# Reshaping a nanobody against a Neisseria DUF4156 protein

The target was the DUF4156 domain-containing protein from Neisseria sp. 3986: MMIRKPLLLLAAAAGLTACANNQTKLGTSGSQLSEIRYICIIDNPKAAQPELSSRIAQALQQNGIDSETVSLPAQRKRLYEKECQYNLRYSTAGNAQSLTQMSVLIRTPDHPVASLRYRPDPSDNVQQQIDNVIARLLMKQ

The starting nanobody, numbered sequentially along its chain, was: DVQLQESGGGLVQAGGSLRLSCAASGSISDLYLMGWWRQAPGKEREFVARIVNRDTTTLADSVKGRFTISIDSAENTLALQMNRLKPEDTAVYYCFATSEKAYWGQGTQVTVSS

This is the structural model for those sequences.
């Protein structure tokens, strides 16, 4: 069941240089973004929301990108394998009830592909928030 | 914002067919991806089909050969033709669309009886 709009947060004209601007930045390998069909998501157990890697996987799949989650350090060897030539890293701010920011980075071992600092709409449930982060990350520039 | 409204769900016998429709309205000019997900009771959402840039289609393996996805360009209506339905296809079917964010419809129930 999707969570209805429980809270309106007026993000004050959030600090322009340090805060999320909801725009995807393309990195040195940014031209590869549209070619990605498989991503290895690096799990972040310190993120504010549990199961976030699986929510990211679902959002990637609806955009045509298959994935697997890699747990470090146990699965570090997996990141050297061909299928993990692209990895996704993420971090969050806020808490389990209220994500205030999410940062996402796609990269190869050597170069960044795309990154996004995103301020989720607090009226959306967490899966919808993640769906929106991934949609924005992948939107053509 | 974009609003999505599904229709066409219902009860059908195994082996039968249904056609789902999803009408898109609002700021639809930037939509580049539309599709269908489904969710059976107690299960996570499952990808069914998508169409990218109104011409490139992908279907989940479980529905290939049985389902067809299309867009009626004149009406901005996404369709899912479902043939040879099985009890395993029973689910709520959700339309989705993507531009600067993801948009979801409210869902339409499909029930396939043995």
């Amino acid at each position: 069941m999707m969570i209805r709009k429980p809270l309106l947060l007026l993000a004050a004209a959030a600090g322009l240089t340090a805060c999320a601007n909801n725009q995807t930045k393309l990195g040195t390998s940014g031209s590869q973004l549209s070619e990605i069909r498989y991503i290895c998501i690096i799990d972040n157990p310190k993120a504010a929301q549990p199961e976030l890697s699986s929510r990211i996987a679902q959002a990637l799949q609806q955009n045509g990108i298959d994935s697997e989650t890699v747990s470090l350090p146990a699965q570090r060897k997996r990141l050297y394998e061909k299928e993990c030539q692209y990895n996704l890293r993420y971090s969050t701010a806020g808490n389990a009830q209220s994500l205030t920011q999410m940062s996402v980075l796609i990269r190869t071992p050597d170069h960044p592909v795309a990154s996004l600092r995103y301020r989720p709409d607090p009226s959306d449930n967490v899966q919808q928030q993640i769906d929106n982060v991934i949609a924005r990350l992948l939107m053509k520039q | 914002d974009v609003q999505l409204q599904e229709s066409g769900g219902g009860l059908v016998q195994a082996g039968g067919s249904l056609r789902l429709s999803c009408a898109a309205s609002g700021s639809i000019s930037d939509l580049y991806l539309m599709g269908w997900w489904r969710q059976a009771p107690g299960k996570e959402r499952e990808f069914v089909a998508r169409i990218v840039n109104r011409d490139t289609t992908t279907l989940a393996d479980s529905v290939k050969g049985r389902f067809t996805i299309s867009i009626d360009s004149a009406e901005n209506t996404l369709a899912l033709q479902m043939n040879r339905l099985k009890p395993e296809d029973t689910a709520v079917y959700y339309c989705f669309a993507t531009s600067e964010k993801a948009y979801w419809g409210q869902g339409t129930q499909v029930t396939v009886s043995s």

All structures and binding effects described here, however plausible, were computed rather than measured.

## CDR1 and CDR3 against the target's helices

The first candidate combined p.Leu33Ile in the binder's CDR1 loop with p.Phe96Val in CDR3. Leu33 had grazed the target's Gln62 and Asn63, while Phe96 had rested against Gln62. Predicted binding was sharply reduced, and no reliable complex emerged. Valine may have been too small to replace the aromatic ring, although the swaps were not tested apart.

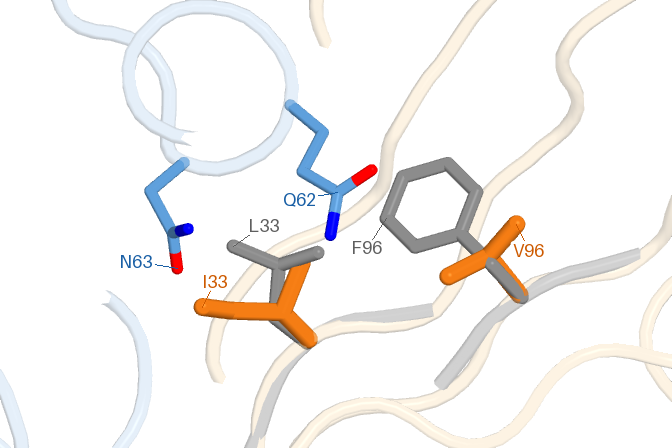
The swaps p.Leu33Ile and p.Phe96Val are overlaid on the earlier pose near target Gln62 and Asn63, with old side chains gray, new ones orange and target residues blue. Each close-up shows one of several predicted models, with close polar atoms joined by dashes; the description keeps to bonds found in a majority of the models.

Next came p.Ser99His, p.Lys101Arg and p.Ala102Ser, all in CDR3. Ser99 had brushed target Ala135 and Met139, and Lys101 had leaned on Asn132. Ala102 had touched target Asp131 while its backbone hydrogen-bonded to Gln128 and Asn132. This candidate greatly underperformed the starting design in silico. It could not be placed with confidence, perhaps because larger side chains crowded a loop lying close to the helix.

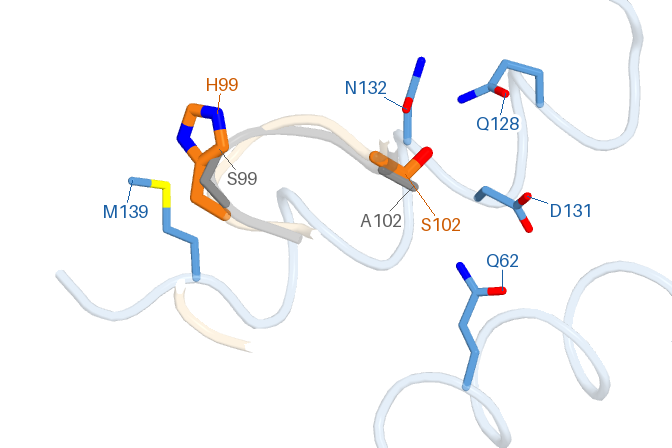
The swaps p.Ala102Ser and p.Ser99His are overlaid on the earlier pose near target Gln128, Asp131, Asn132 and Met139.

Another candidate paired p.Leu31Phe in CDR1 with p.Thr58Asp in CDR2, where neither original residue had touched the target consistently. Predicted affinity increased, making this the current lead. The new side chains made no lasting contact either, but the binder's Tyr32 now lay against target Leu138 and Met139 and hydrogen-bonded to the backbone of Ala135. One or both swaps may have helped indirectly by repositioning CDR1.

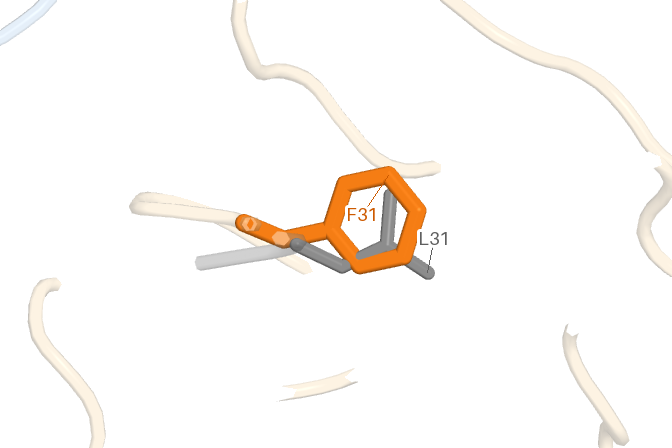
The swap p.Leu31Phe is shown with no target residue near enough to draw.

Onto that design went p.Leu33Val and p.Met34Val in CDR1 and p.Arg54Gly in CDR2. Of the old residues, only Leu33 had held a steady contact, with target Asn63. The combination was predicted to strengthen binding greatly and became the current lead.

Val33 still met Asn63, while Val34 and Gly54 had no regular partner. The binder's Tyr32 gained contact with Asn63 but lost Met139 and its bond to Ala135, and Ala102 lost its backbone bond to Gln128. These exchanges did not readily explain so large a gain, and no single swap could be credited.

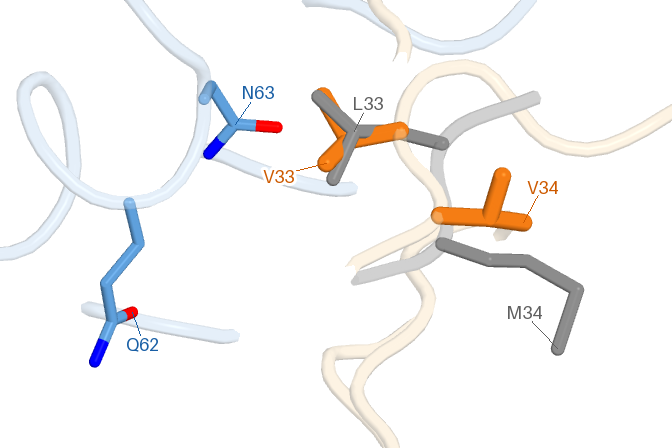
The swaps p.Leu33Val and p.Met34Val appear beside target Gln62 and Asn63.

The following candidate carried p.Asp55Gly, p.Phe96Gly and p.Ala102Ile. Asp55 in CDR2 had lacked a stable contact, Phe96 had pressed on target Gln62, and the Ala102 backbone had bonded to Asn132. Predicted affinity decreased steeply, with no dependable binding geometry. Removing the ring at 96 or forcing a branched side chain into 102 could each have been responsible.

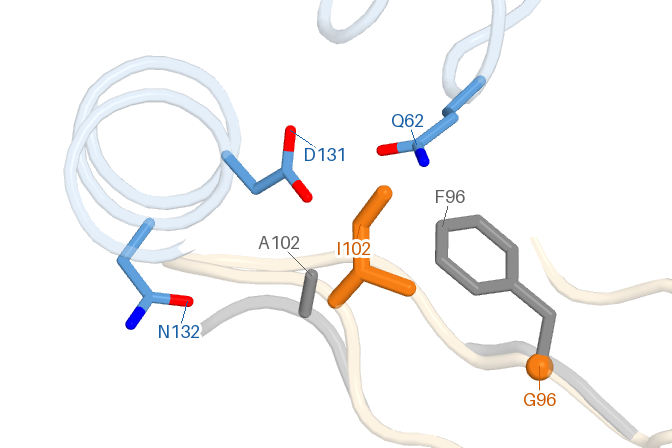
The swaps p.Ala102Ile and p.Phe96Gly are overlaid on the earlier pose near target Gln62, Asp131 and Asn132.

## CDR1 between target Asn63 and Leu138

The swaps p.Tyr32Arg and p.Thr56Asp were tried together. Tyr32 had spanned target Asn63 and Leu138, and Thr56 in CDR2 had hydrogen-bonded to target Arg37. Predicted binding was essentially unchanged, so the current lead stayed.

Arg32 still touched Leu138 and bonded to the Asn63 backbone, Asp56 formed a salt bridge with Arg37, and the binder's Asn53 gained a hydrogen bond to the backbone of target Ser34. Charged groups must shed water to pair up, a cost that may have cancelled the benefit.

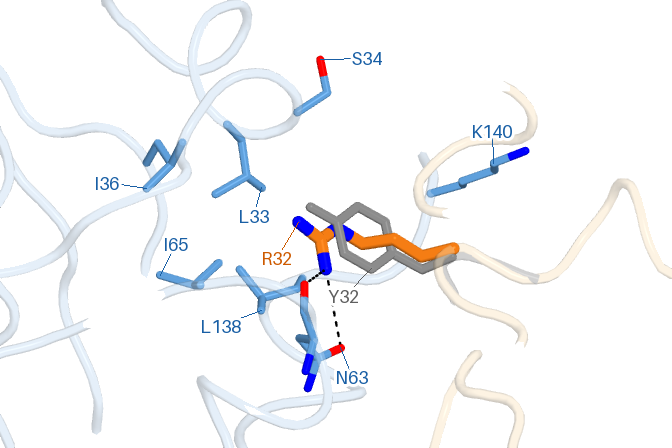
The swap p.Tyr32Arg is shown among target Ser34, Asn63, Ile65 and Leu138.

On its own, p.Tyr32Asn replaced the same ring, which had lain against target Asn63 and Leu138. It was expected to reduce affinity substantially. Asn32 hydrogen-bonded to the Leu138 backbone but lost the packing, which suggested that this position needed the reach and surface that tyrosine and arginine share.

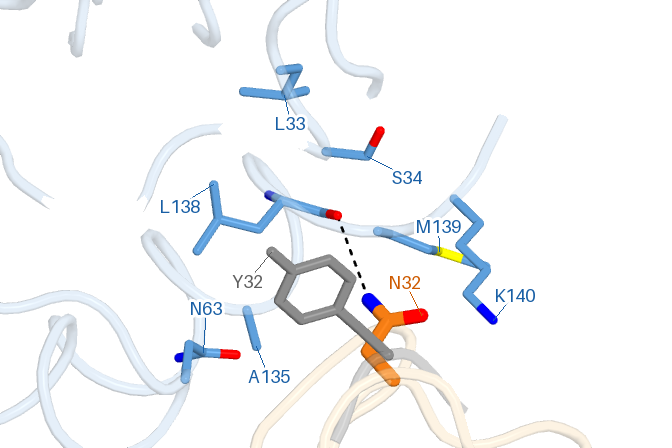
The swap p.Tyr32Asn appears with target Asn63, Ala135, Leu138 and Met139.

A further candidate joined p.Tyr32Arg to the reversions p.Phe31Leu and p.Val34Met. Tyr32 had contacted target Asn63 and Leu138, whereas Phe31 and Val34 had no consistent partners. It underperformed the current lead in silico.

Arg32 touched both target residues and hydrogen-bonded to Asn63, the binder's Asp30 reached Met139, and the reverted residues remained without steady contacts. Since Arg32 had been tolerated earlier, Phe31 or Val34 may have been supporting the loop's shape, though Asp56 could also have masked a cost of arginine in that earlier candidate.

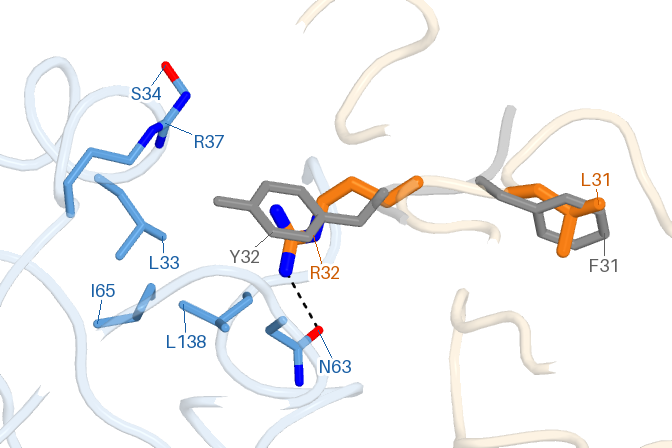
The swaps p.Tyr32Arg and p.Phe31Leu are shown near target Arg37, Asn63, Ile65 and Leu138.

## CDR3 along target Asn132 to Met139

The pair p.Thr56Glu and p.Ala102Trp altered residues that had hydrogen-bonded to the target: Thr56 to Arg37, and Ala102, through its backbone, to Asn132. Predicted binding was much reduced, and the model found no convincing pose. An acidic residue had already been tolerated at 56, so the likelier cause was tryptophan's bulk pushing CDR3 off the helix.

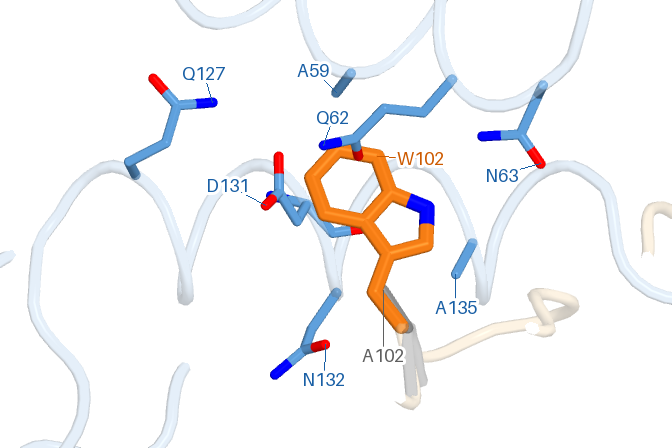
The swap p.Ala102Trp is overlaid on the earlier pose among target Gln62, Asp131, Asn132 and Ala135.

Then came p.Ser99Pro with p.Lys101Arg. Ser99 had skimmed target Ala135, Arg136 and Met139, and Lys101 had lain along Asn132. The pair was predicted to weaken binding severely and yielded no trustworthy complex. Proline may have distorted the loop, but Arg101 had also appeared in an earlier setback and could not be cleared.

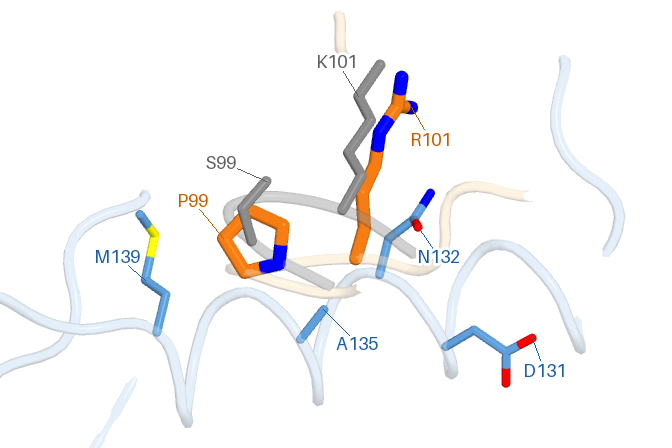
The swaps p.Lys101Arg and p.Ser99Pro are overlaid on the earlier pose beside target Asp131, Asn132, Ala135 and Met139.

With p.Ser99Gln and p.Ala102Glu, the same lightly touching serine changed alongside the alanine whose backbone had bonded to target Asn132. A large decrease in predicted affinity followed, and the binder's placement became uncertain. Glutamate would bring both bulk and negative charge near target Asp131, a plausible cause, although Gln99 may have contributed.

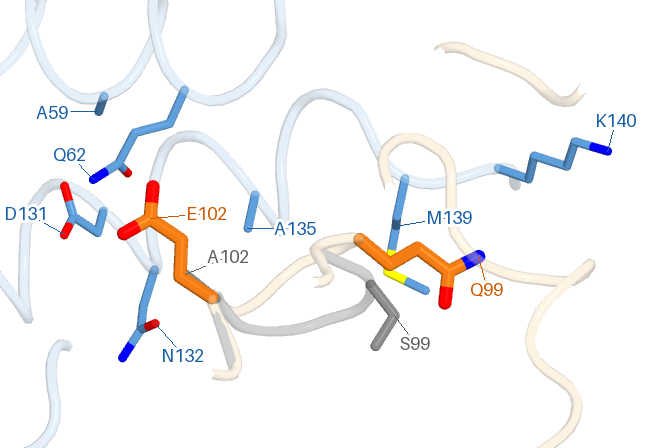
The swaps p.Ala102Glu and p.Ser99Gln are overlaid on the earlier pose near target Gln62, Asp131, Asn132 and Met139.

The single swap p.Glu100Ala trimmed a side chain that had rested on target Arg136 and Met139. This was expected to reduce affinity drastically, and no credible pose remained. Alanine probably could not reach those residues, and it also removed a negative charge beside the positive Arg136.

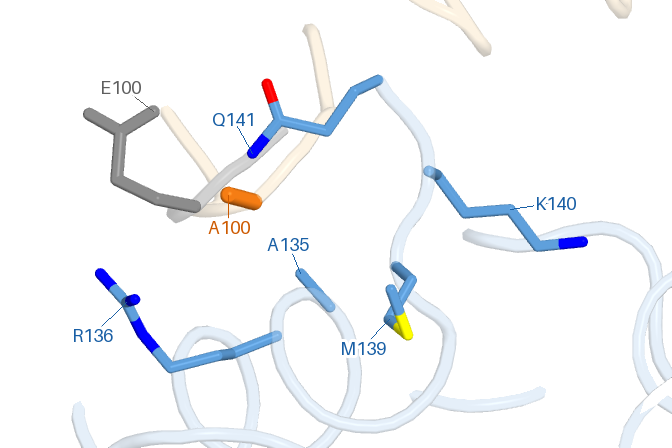
The swap p.Glu100Ala is shown with target Ala135, Arg136, Met139 and Lys140.

Another single swap, p.Ser99Thr, added a methyl group to the residue that had brushed target Ala135, Arg136 and Met139. Predicted binding was improved, and this candidate became the current lead. Thr99 made the same faint contacts, so they did not explain the gain. Its small branched side chain may have steadied the loop while keeping the hydroxyl.

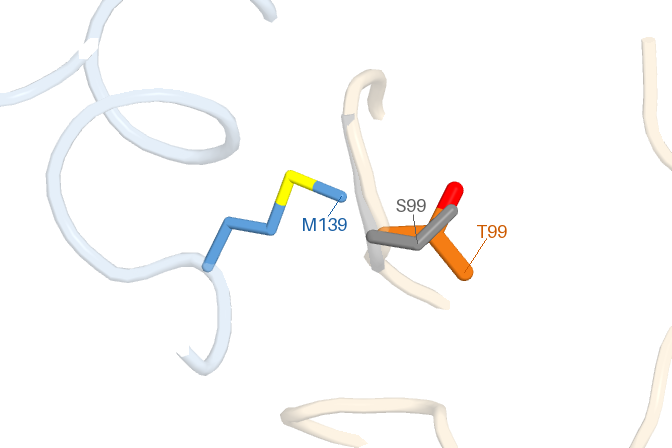
The swap p.Ser99Thr appears beside target Met139.

## Around target Gln61 to Gly64 and Asn132

In CDR1, p.Val33Gln replaced the valine that had sat against target Asn63. The candidate heavily underperformed in silico and had no well-defined docking position. A longer, polar side chain may have fitted poorly where compact, nonpolar valine had nestled.

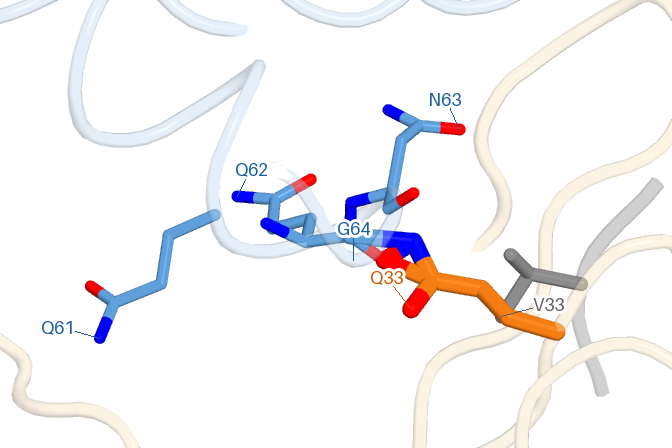
The swap p.Val33Gln is shown near target Gln61, Gln62, Asn63 and Gly64.

In CDR3, p.Lys101Leu changed the lysine that had leaned on target Asn132. Predicted affinity decreased dramatically, leaving no reliable structure to inspect. Lysine's slender, flexible chain and charged tip may have suited this polar surface better than branched, greasy leucine.

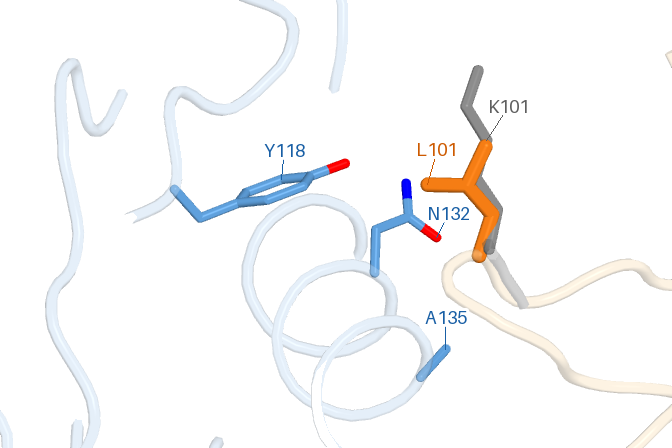
The swap p.Lys101Leu is overlaid on the earlier pose with target Tyr118, Asn132 and Ala135.

The swaps p.Tyr32Glu, p.Arg50Asn and p.Lys101Phe involved all three CDRs. Tyr32 had met target Asn63 and Leu138, Arg50 had hydrogen-bonded to the Gln61 backbone and touched Gly64, and Lys101 had contacted Asn132. Together they were predicted to weaken binding greatly.

The nanobody adopted a different pose, with Glu32 against target Thr28, Asn50 just grazing target Ser31, and Phe101 without a lasting contact. Changing several anchors at once probably left too little to hold the original arrangement.

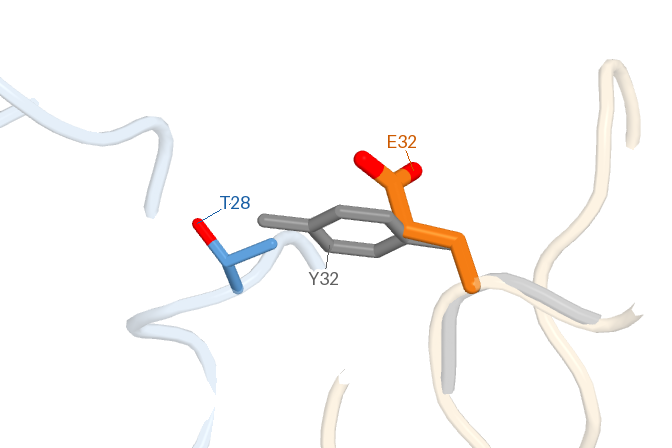
The swap p.Tyr32Glu appears beside target Thr28, with the earlier binder overlaid on the new pose.

## What this target wants from a binder

The best design carried p.Leu31Phe, p.Leu33Val, p.Met34Val, p.Arg54Gly, p.Thr58Asp and p.Ser99Thr. It far outperformed the starting nanobody in silico, with a confidently modelled interface.

Its sequence was: DVQLQESGGGLVQAGGSLRLSCAASGSISDFYVVGWWRQAPGKEREFVARIVNGDTTDLADSVKGRFTISIDSAENTLALQMNRLKPEDTAVYYCFATTEKAYWGQGTQVTVSS

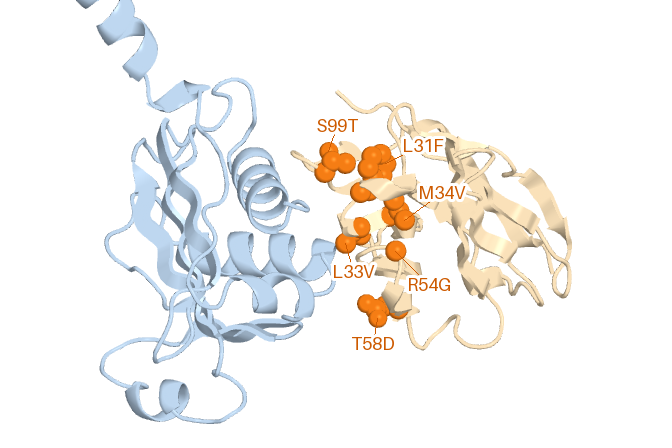
The whole final complex is shown with the target pale blue, the binder pale orange and the side chains that differ from the start as orange spheres.

The predictions favored a binder that covered two target patches together. On Gln61 to Gly64, they favored the binder's aromatic Trp37 and Phe96 against the glutamines, a compact nonpolar Val33 on Asn63, and a long Arg50 bonding to the Gln61 backbone. Binder Tyr32 and Thr98 linked Asn63 to the second patch, at Leu138 and Ala135 respectively, with a large side chain preferred at 32.

Along that second patch, Asn132 to Lys140, the predictions favored keeping the binder's acidic Glu100 against Arg136 and Met139, Lys101 on Asn132, and a small Ala102 with its backbone bonded to Asn132. Threonine was preferred at 99, and the backbones of binder Ser29 and Phe31 bonded to target Lys140.

They disfavored shortening binder residues 32 or 100, glutamine at 33 and leucine at 101. Shrinking Phe96, enlarging Ala102 and putting proline or bulky residues at 99 also looked risky, though these were only tested alongside other swaps. Extra polar bonds alone did not guarantee better predicted binding; the gains came from swaps around the main contact residues, with those residues left in place.